# Reshaping a helical minibinder against YgiN

The target was the bacterial quinol monooxygenase YgiN: MSGTAAHHAYVWEFEVEPESVAAFLRYYGPDGEWARLFRQAQGYLETLLLRDEANPVRYLTIDRWRSRADLEAFMADHRAEYEAMDLACESFTRREASLGSFRECAASG

The starting design was a 72-residue minibinder: SYDEELDELADEFEEKLKEENPRAFRRVFGDMFMVVYEARKNPEKKSVEEVREIFEEMVREAKERAKKEAKQ

The predicted pose of the binder on its target:
């Protein structure tokens, strides 16, 4: 019964300050500072960074985890580092919004 | 199940706080995950309703923190 659980994704939406785009990309890209932090957790899979083609200051991150519990364990183990990085990034964006938790669907449809 | 109820509780609080006070939500985002982690690990220690009480206190504190930051 402990076979592969459906992967978990957490999605954020950002409106990025134009003058901060380079810094934003350095932190939020798939090889950025956030991804580097998340990689310390065994259940982390990857981060996708997407830019809205219709609104080029709008971005999404999709953080993929083996399971919801693995994201929770990361947060319990790295809460202080997470908070520090969140504070360091606060000025890059005009707005941040959580789009929430998602379970990745099987491709058998 | 207890795990499903915890998920539903966390989702309920995220949706409510995101609507009411997005900045306060940002401040508690990580803490909410941490609280759920501890609750899953020790399911006999706290009922879902007791976890709800913890979330309510976290939200009160996050709203106060957000007010202070807005005055700066």
């Amino acid at each position: 019964m402990s076979g592969t659980a459906a992967h978990h994704a957490y999605v954020w939406e950002f409106e990025v300050e134009p003058e901060s785009v380079a810094a934003f990309l350095r932190y939020y890209g798939p090889d950025g500072e956030w991804a580097r932090l998340f990689r310390q957790a065994q259940g982390y899979l990857e981060t996708l960074l997407l830019r809205d083609e219709a609104n080029p200051v709008r971005y999404l991150t999709i953080d993929r985890w083996r399971s919801r519990a693995d994201l929770e364990a990361f947060m319990a183990d790295h809460r202080a580092e997470y908070e520090a990085m969140d504070l360091a990034c606060e000025s890059f964006t005009r707005r941040e919004a959580s789009l929430g938790s998602f379970r990745e669907c099987a491709a058998s449809g | 199940s207890y795990d499903e109820e915890l998920d539903e509780l966390a989702d309920e609080f995220e949706e409510k706080l995101k609507e009411e006070n997005p900045r306060a939500f940002r401040r508690v985002f990580g803490d909410m995950f941490m609280v759920v982690y501890e609750a899953r690990k020790n399911p006999e220690k706290k009922s879902v309703e007791e976890v709800r009480e913890i979330f309510e206190e976290m939200v009160r504190e996050a709203k106060e923190r957000a007010k202070k930051e807005a005055k700066q």

Let's begin with the site. On the target, a helical stretch from Arg68 to Glu90 lay beside strands carrying Tyr10, Trp12, Glu96 and Ser98, offering aromatic and nonpolar patches bordered by charges. The binder laid its second helix across this surface, with its first helix along one edge. All structures and effects on binding here were computed, so take them as plausible guesses rather than measurements.

Each round modified the best design so far, which I'll call the reference.

## Round 1

We start with Asp11Trp + Arg40Tyr. Binder Asp11 had formed a salt bridge with target Arg68, and binder Arg40, also near that arginine, had paired with target Glu72. Placed in the reference, these changes shifted predicted binding sharply for the worse. No reliable pose emerged, plausibly because two charge pairs had given way to bulky, neutral rings.

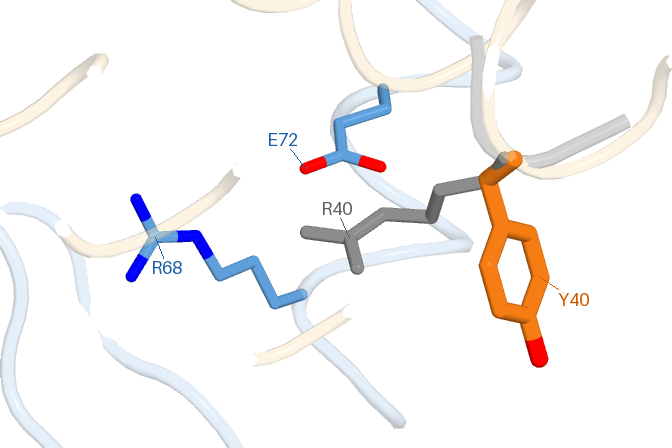
Arg40Tyr overlaid on the earlier pose, with the old side chain gray, the new one orange, and target Arg68 and Glu72 blue. These views use one predicted model apiece and draw its polar contacts as dashes; the text goes by what most predictions agree on, which may be fewer bonds.

## Round 2

Next came Lys18Arg + Arg26Lys + Arg27Gln. Binder Lys18 had hydrogen-bonded to the backbone of target Ser98, while Arg26 had paired with target Asp86 and Glu96, and Arg27 with target Glu90. This variant was predicted to perform worse than the reference, and its placement was uncertain. Lysine keeps arginine's charge, but perhaps could not span two acids as the broad guanidinium group had.

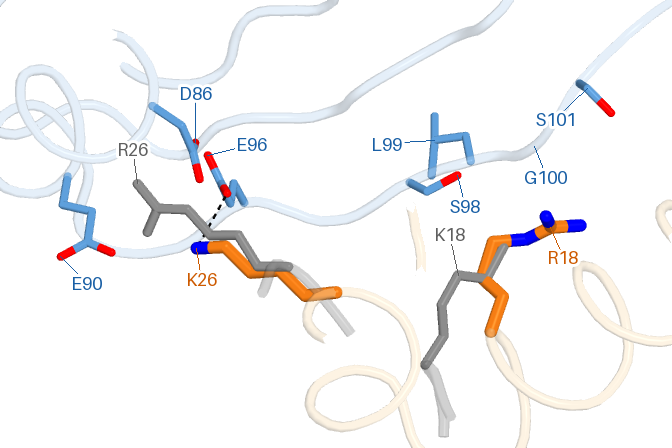
Arg26Lys and Lys18Arg, with target Asp86, Glu96 and Ser98.

## Round 3

Phe29Met + Tyr37Ile replaced two binder rings. The first had rested against target Tyr10, Trp12, Met75 and Tyr82, the second against target Glu72, Ala73 and Ala76. In the prediction, this binder badly underperformed the reference. It had no dependable pose; lost packing may have been responsible, at either position.

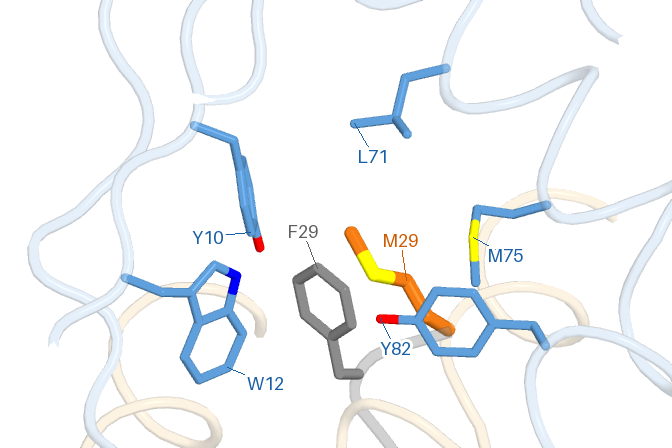
Phe29Met, with target Tyr10, Trp12, Met75 and Tyr82.

## Round 4

Phe25Met + Arg26Ile altered the ring lying on target Trp12 and Ser98, and the arginine bridging target Asp86 and Glu96. Following these changes, the binder was expected to bind far more weakly. It could not be placed reliably, and isoleucine's inability to form salt bridges offered one likely reason.

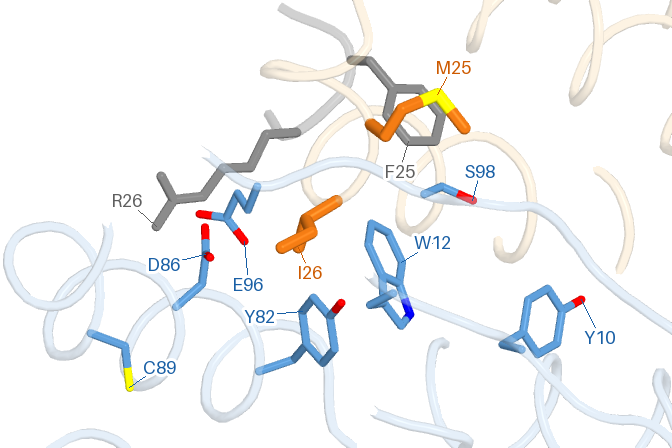
Arg26Ile and Phe25Met, with target Trp12, Asp86, Glu96 and Ser98.

## Round 5

Glu14Leu + Arg26Glu + Phe29Tyr revisited the binder's bridging arginine and the ring at 29, along with Glu14, which had hydrogen-bonded to target Tyr10. The computed verdict was a severely impaired binder. Its contacts were unresolved, but a glutamate facing two target acids would probably be repelled.

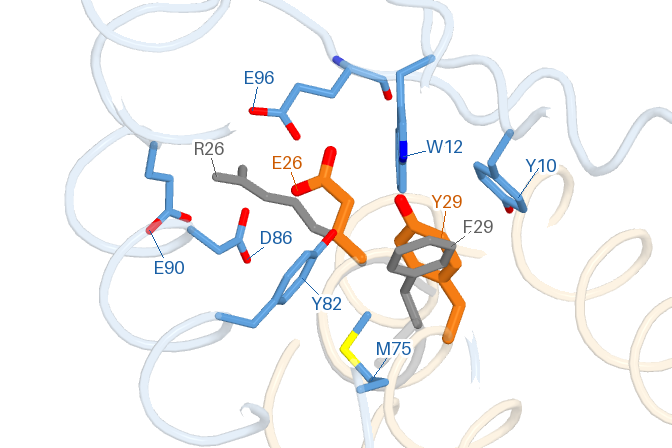
Phe29Tyr and Arg26Glu overlaid on the earlier pose, with target Tyr10, Trp12, Asp86 and Glu96.

## Round 6

Now consider Phe33Leu + Met34Ile + Lys46Leu. Binder Phe33 had touched target Tyr10, Leu71, Glu72 and Met75, and Met34 had touched target Ala76 and Arg79. Lys46, in a binder loop, had no steady partner. Together, the changes shifted predicted binding strongly for the better, and this design became the reference.

Leu33 kept target Leu71 and Glu72, while Ile34 added target Met75 to that position's contacts. Binder Glu14 moved from target Tyr10 to Gly100 and Ser101, and binder Lys18 lost its hydrogen bond. The compact aliphatic side chains may have seated the helix better, though no change was tested alone.

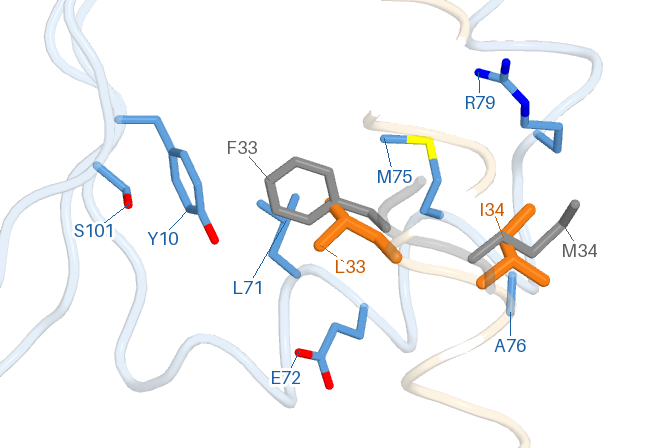
Phe33Leu and Met34Ile, with target Leu71, Glu72, Met75, Ala76 and Arg79.

## Round 7

Asp7Tyr + Phe25Ala + Gly30Trp + Tyr37Leu involved both interface helices. Binder Asp7 had paired with target Arg68, Gly30 had grazed target Met75 and Arg79, and the two rings had covered the patches around target Trp12 and Ala73. The variant performed far worse than the reference in the prediction, with no trustworthy pose. Tryptophan may have crowded the interface while the other changes removed a salt bridge and packing.

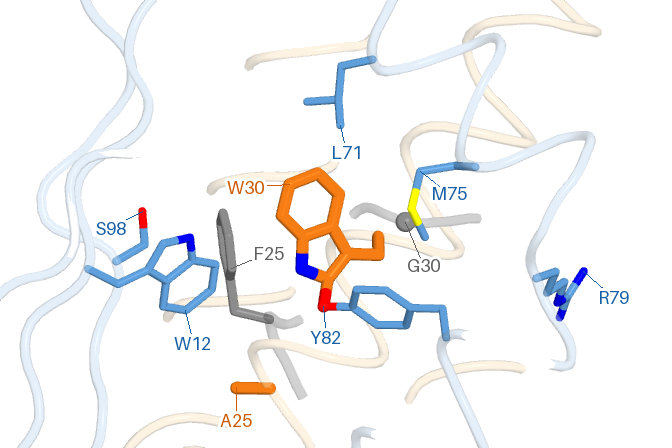
Gly30Trp and Phe25Ala, with target Trp12, Met75, Arg79 and Ser98.

## Round 8

Then came Phe25Gln + Arg26Ala + Phe29Asp. Binder Phe25 still lay on target Trp12 and Ser98, but Phe29 now only brushed target Tyr10. Arg26, besides its salt bridges, leaned on target Trp12 and hydrogen-bonded to target Tyr82. This binder was predicted to fall far short of the reference. No clear arrangement emerged, possibly because packing and charge pairing were stripped away together.

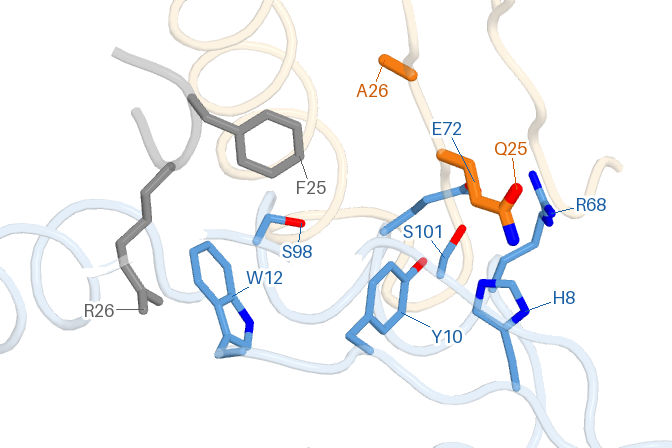
Arg26Ala and Phe25Gln overlaid on the earlier pose, with target Tyr10, Trp12 and Ser98.

## Round 9

Phe29Gln + Arg40Lys replaced the ring brushing target Tyr10 and the arginine paired with target Glu72 near target Arg68. Following these changes, the modelled binder bound more strongly, and both were carried forward.

Gln29 hydrogen-bonded to target Tyr10, and Lys40 kept the salt bridge without the close approach to target Arg68. Binder Glu14 and Lys18 also regained their original hydrogen bonds. Better polar pairing, less repulsion, or both could explain the gain.

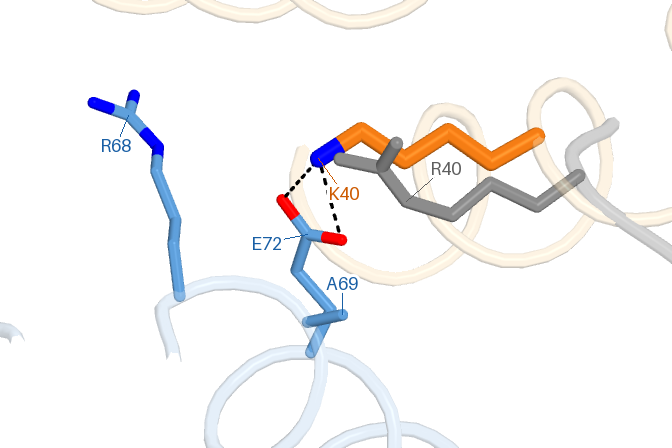
Arg40Lys, with target Arg68, Ala69 and Glu72.

## Round 10

Phe25His + Tyr37His exchanged the ring on target Trp12 and Ser98 and the ring on target Glu72, Ala73 and Ala76. The computed verdict was a roughly equivalent binder, so the reference stayed. Both histidines preserved those contacts, and His25 added a hydrogen bond to target Tyr10. A smaller flat ring apparently sufficed at each position.

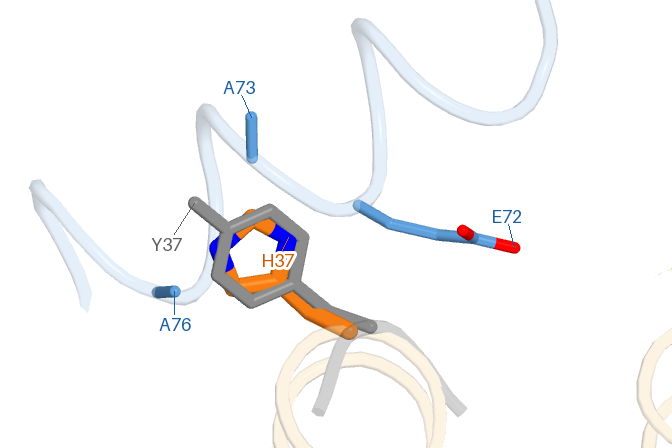
Tyr37His, with target Glu72, Ala73 and Ala76.

## Round 11

Next was Ala10Phe + Lys18His + Gly30Gln + Tyr37His. Binder Ala10 had skimmed target Arg68, and Gly30 target Met75 and Arg79. Lys18 had held target Ser98, and Tyr37 had covered the patch around target Ala73. In the reference, these changes shifted predicted binding very unfavorably.

Yet His18 and Gln30 both packed against the target and hydrogen-bonded to its backbone, Phe10 made glancing contacts, and His37 kept its patch. Binder Asp7 and Arg27 lost backbone hydrogen bonds, but the contacts did not readily explain so large a drop.

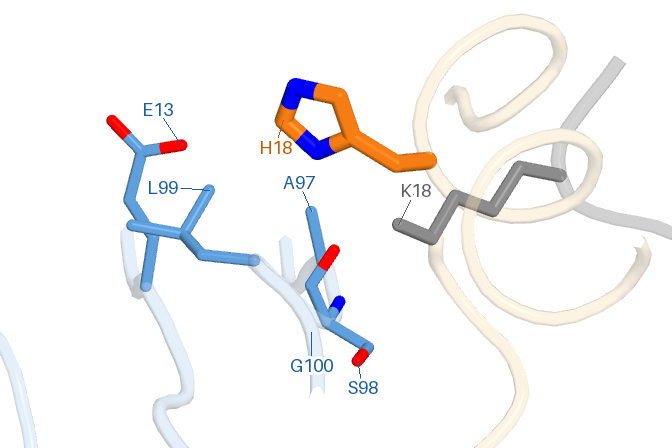
Lys18His, with target Ala97, Ser98 and Leu99.

## Round 12

Arg26His + Arg27Glu + Gln29Glu + Ile34His all fell in the binder's second helix. In order, the old residues had engaged target Asp86 and Glu96; Arg79; Tyr10; and Met75, Ala76 and Arg79. The variant was predicted to perform much worse than the reference. Its pose was unsettled, perhaps because the helix had become more negative beside the target's acids.

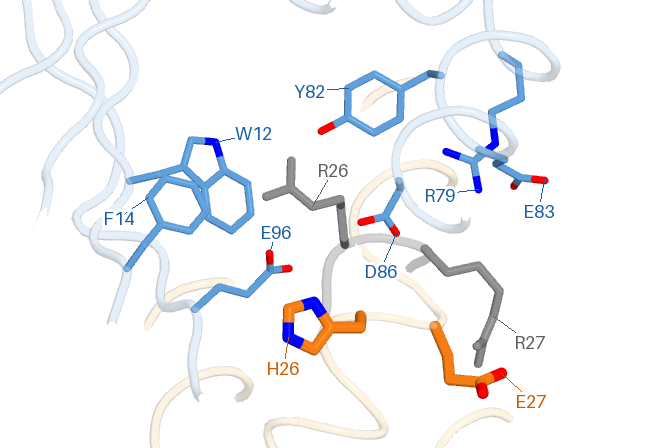
Arg26His and Arg27Glu overlaid on the earlier pose, with target Arg79, Glu83, Asp86 and Glu96.

## Round 13

Glu14Asn + Arg26His changed a hydrogen-bond partner of target Tyr10 and the arginine between target Asp86 and Glu96. As modelled, this binder greatly underperformed the reference and found no convincing position. Both shorter side chains may have failed to reach their partners, and histidine is usually uncharged.

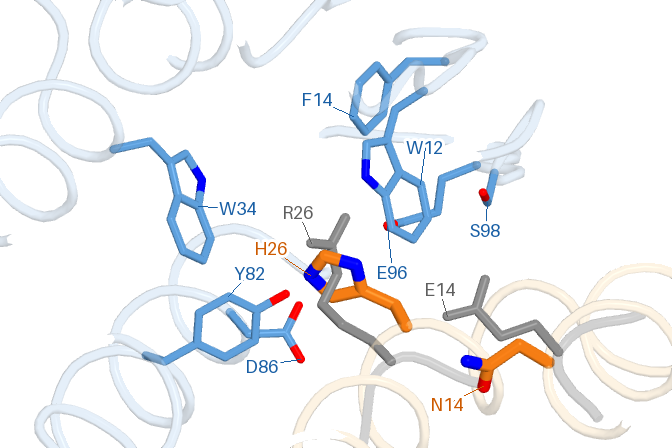
Arg26His and Glu14Asn, with target Trp12, Tyr82, Asp86 and Glu96.

## Round 14

Glu20Phe + Glu44Lys + Ser47Thr + Lys68Glu altered three binder loop positions and one in the third helix, none in steady contact with the target. Following these changes, the binder was predicted to bind more strongly, and it became the reference.

The new residues made no lasting target contact either. Binder Pro22 settled against target Glu96, while binder Lys18 left target Ser98 and binder Arg26 lost its hydrogen bond to target Tyr82. These contacts left the gain unexplained; an indirect effect on the binder's shape was possible.

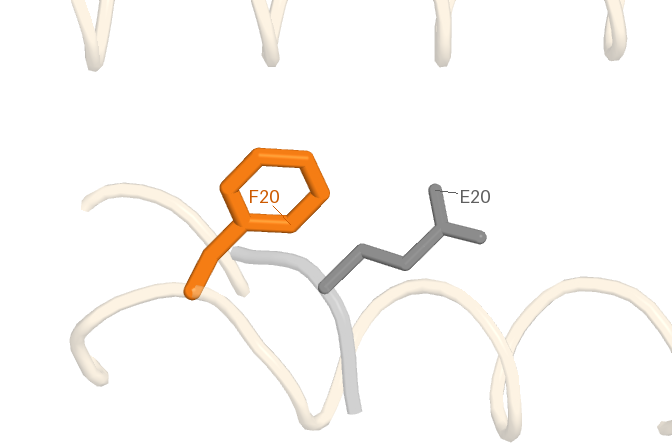
Glu20Phe, with the old binder overlaid on the new pose and no target residue near enough to draw.

## Round 15

Now take Phe25Tyr + Gln29Lys + Asp31Asn. Binder Phe25 had rested on target Trp12 and Ser98, Gln29 had hydrogen-bonded to target Tyr10, and Asp31 had paired with target Arg79. The computed verdict was a heavily impaired binder, without a credible pose. Losing a salt bridge while putting a charge beside the target's aromatic patch may have been costly.

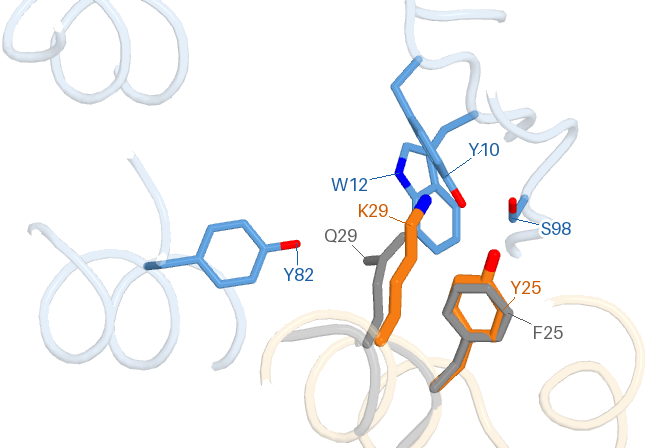
Phe25Tyr and Gln29Lys overlaid on the earlier pose, with target Tyr10, Trp12, Tyr82 and Ser98.

## Round 16

Asp31Glu + Tyr37Met changed the acid paired with target Arg79 and the ring over target Glu72, Ala73 and Ala76. Placed in the reference, they shifted predicted binding unfavorably. Both new residues kept those partners, although binder Arg27 lost its backbone hydrogen bond to target Arg79. The more flexible side chains may have fitted less precisely.

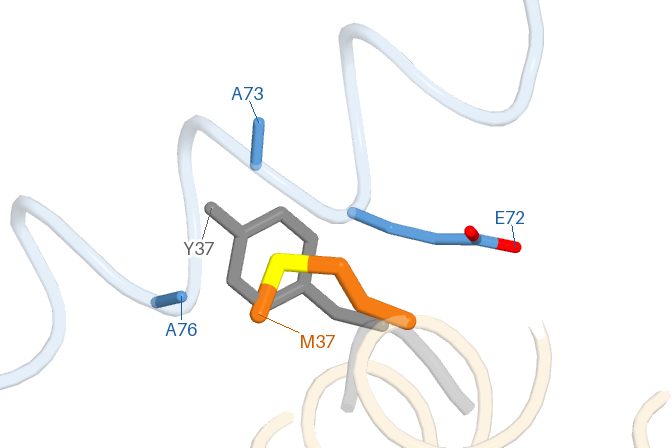
Tyr37Met, with target Glu72, Ala73 and Ala76.

## Round 17

Asp7Gln + Arg26Phe replaced the acid paired with target Arg68 and the arginine that lay on target Trp12 and Tyr82 while bridging Asp86 and Glu96. This variant was predicted to perform far worse than the reference. Its placement was doubtful, probably because neither neutral replacement could maintain the salt bridges.

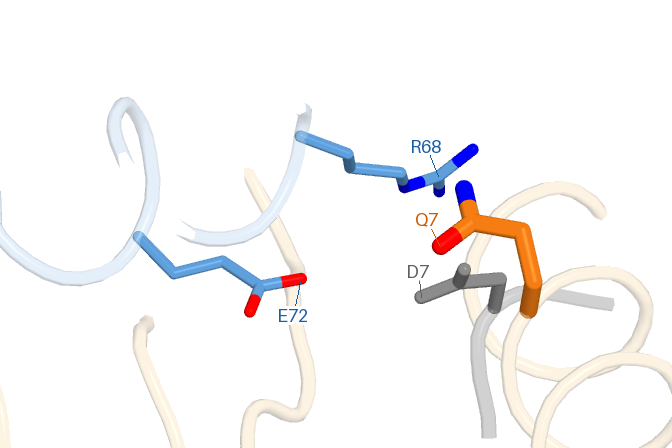
Asp7Gln overlaid on the earlier pose, with target Arg68 and Glu72.

## What the predictions favor

The best design came from round 14, retained the changes from rounds 6 and 9, and was predicted to be far better than the start, with a confidently modelled interface.

Its sequence was: SYDEELDELADEFEEKLKEFNPRAFRRVQGDMLIVVYEAKKNPKKLTVEEVREIFEEMVREAKERAKEEAKQ

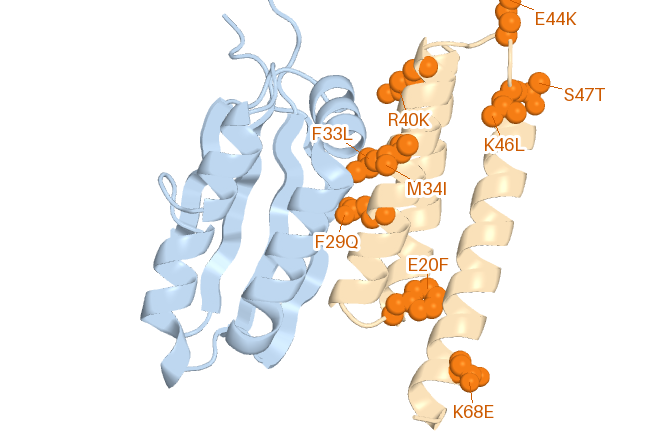
The final complex, with the target pale blue, the binder pale orange, and side chains differing from the start as orange spheres.

So what does this target want? First, the predictions favored matched charges: binder Asp7 and Asp11 against target Arg68, binder Asp31 against target Arg79, binder Lys40 against target Glu72, and binder Arg23 against target Glu90. Binder Arg26, spanning target Asp86 and Glu96, looked especially important. Every variant replacing it lost ground, even with lysine, although it was never changed alone.

Between those charges, they favored flat rings at binder positions 25 and 37, with histidine tolerated, and compact aliphatic residues at 33 and 34. Binder Glu14 and Gln29 supplied hydrogen bonds to target Tyr10.

They disfavored combinations that removed salt bridges, put acids at binder positions 26, 27 or 29, or enlarged binder Gly30. Additional contacts did not guarantee better predicted binding, and positions away from the interface were worth exploring too.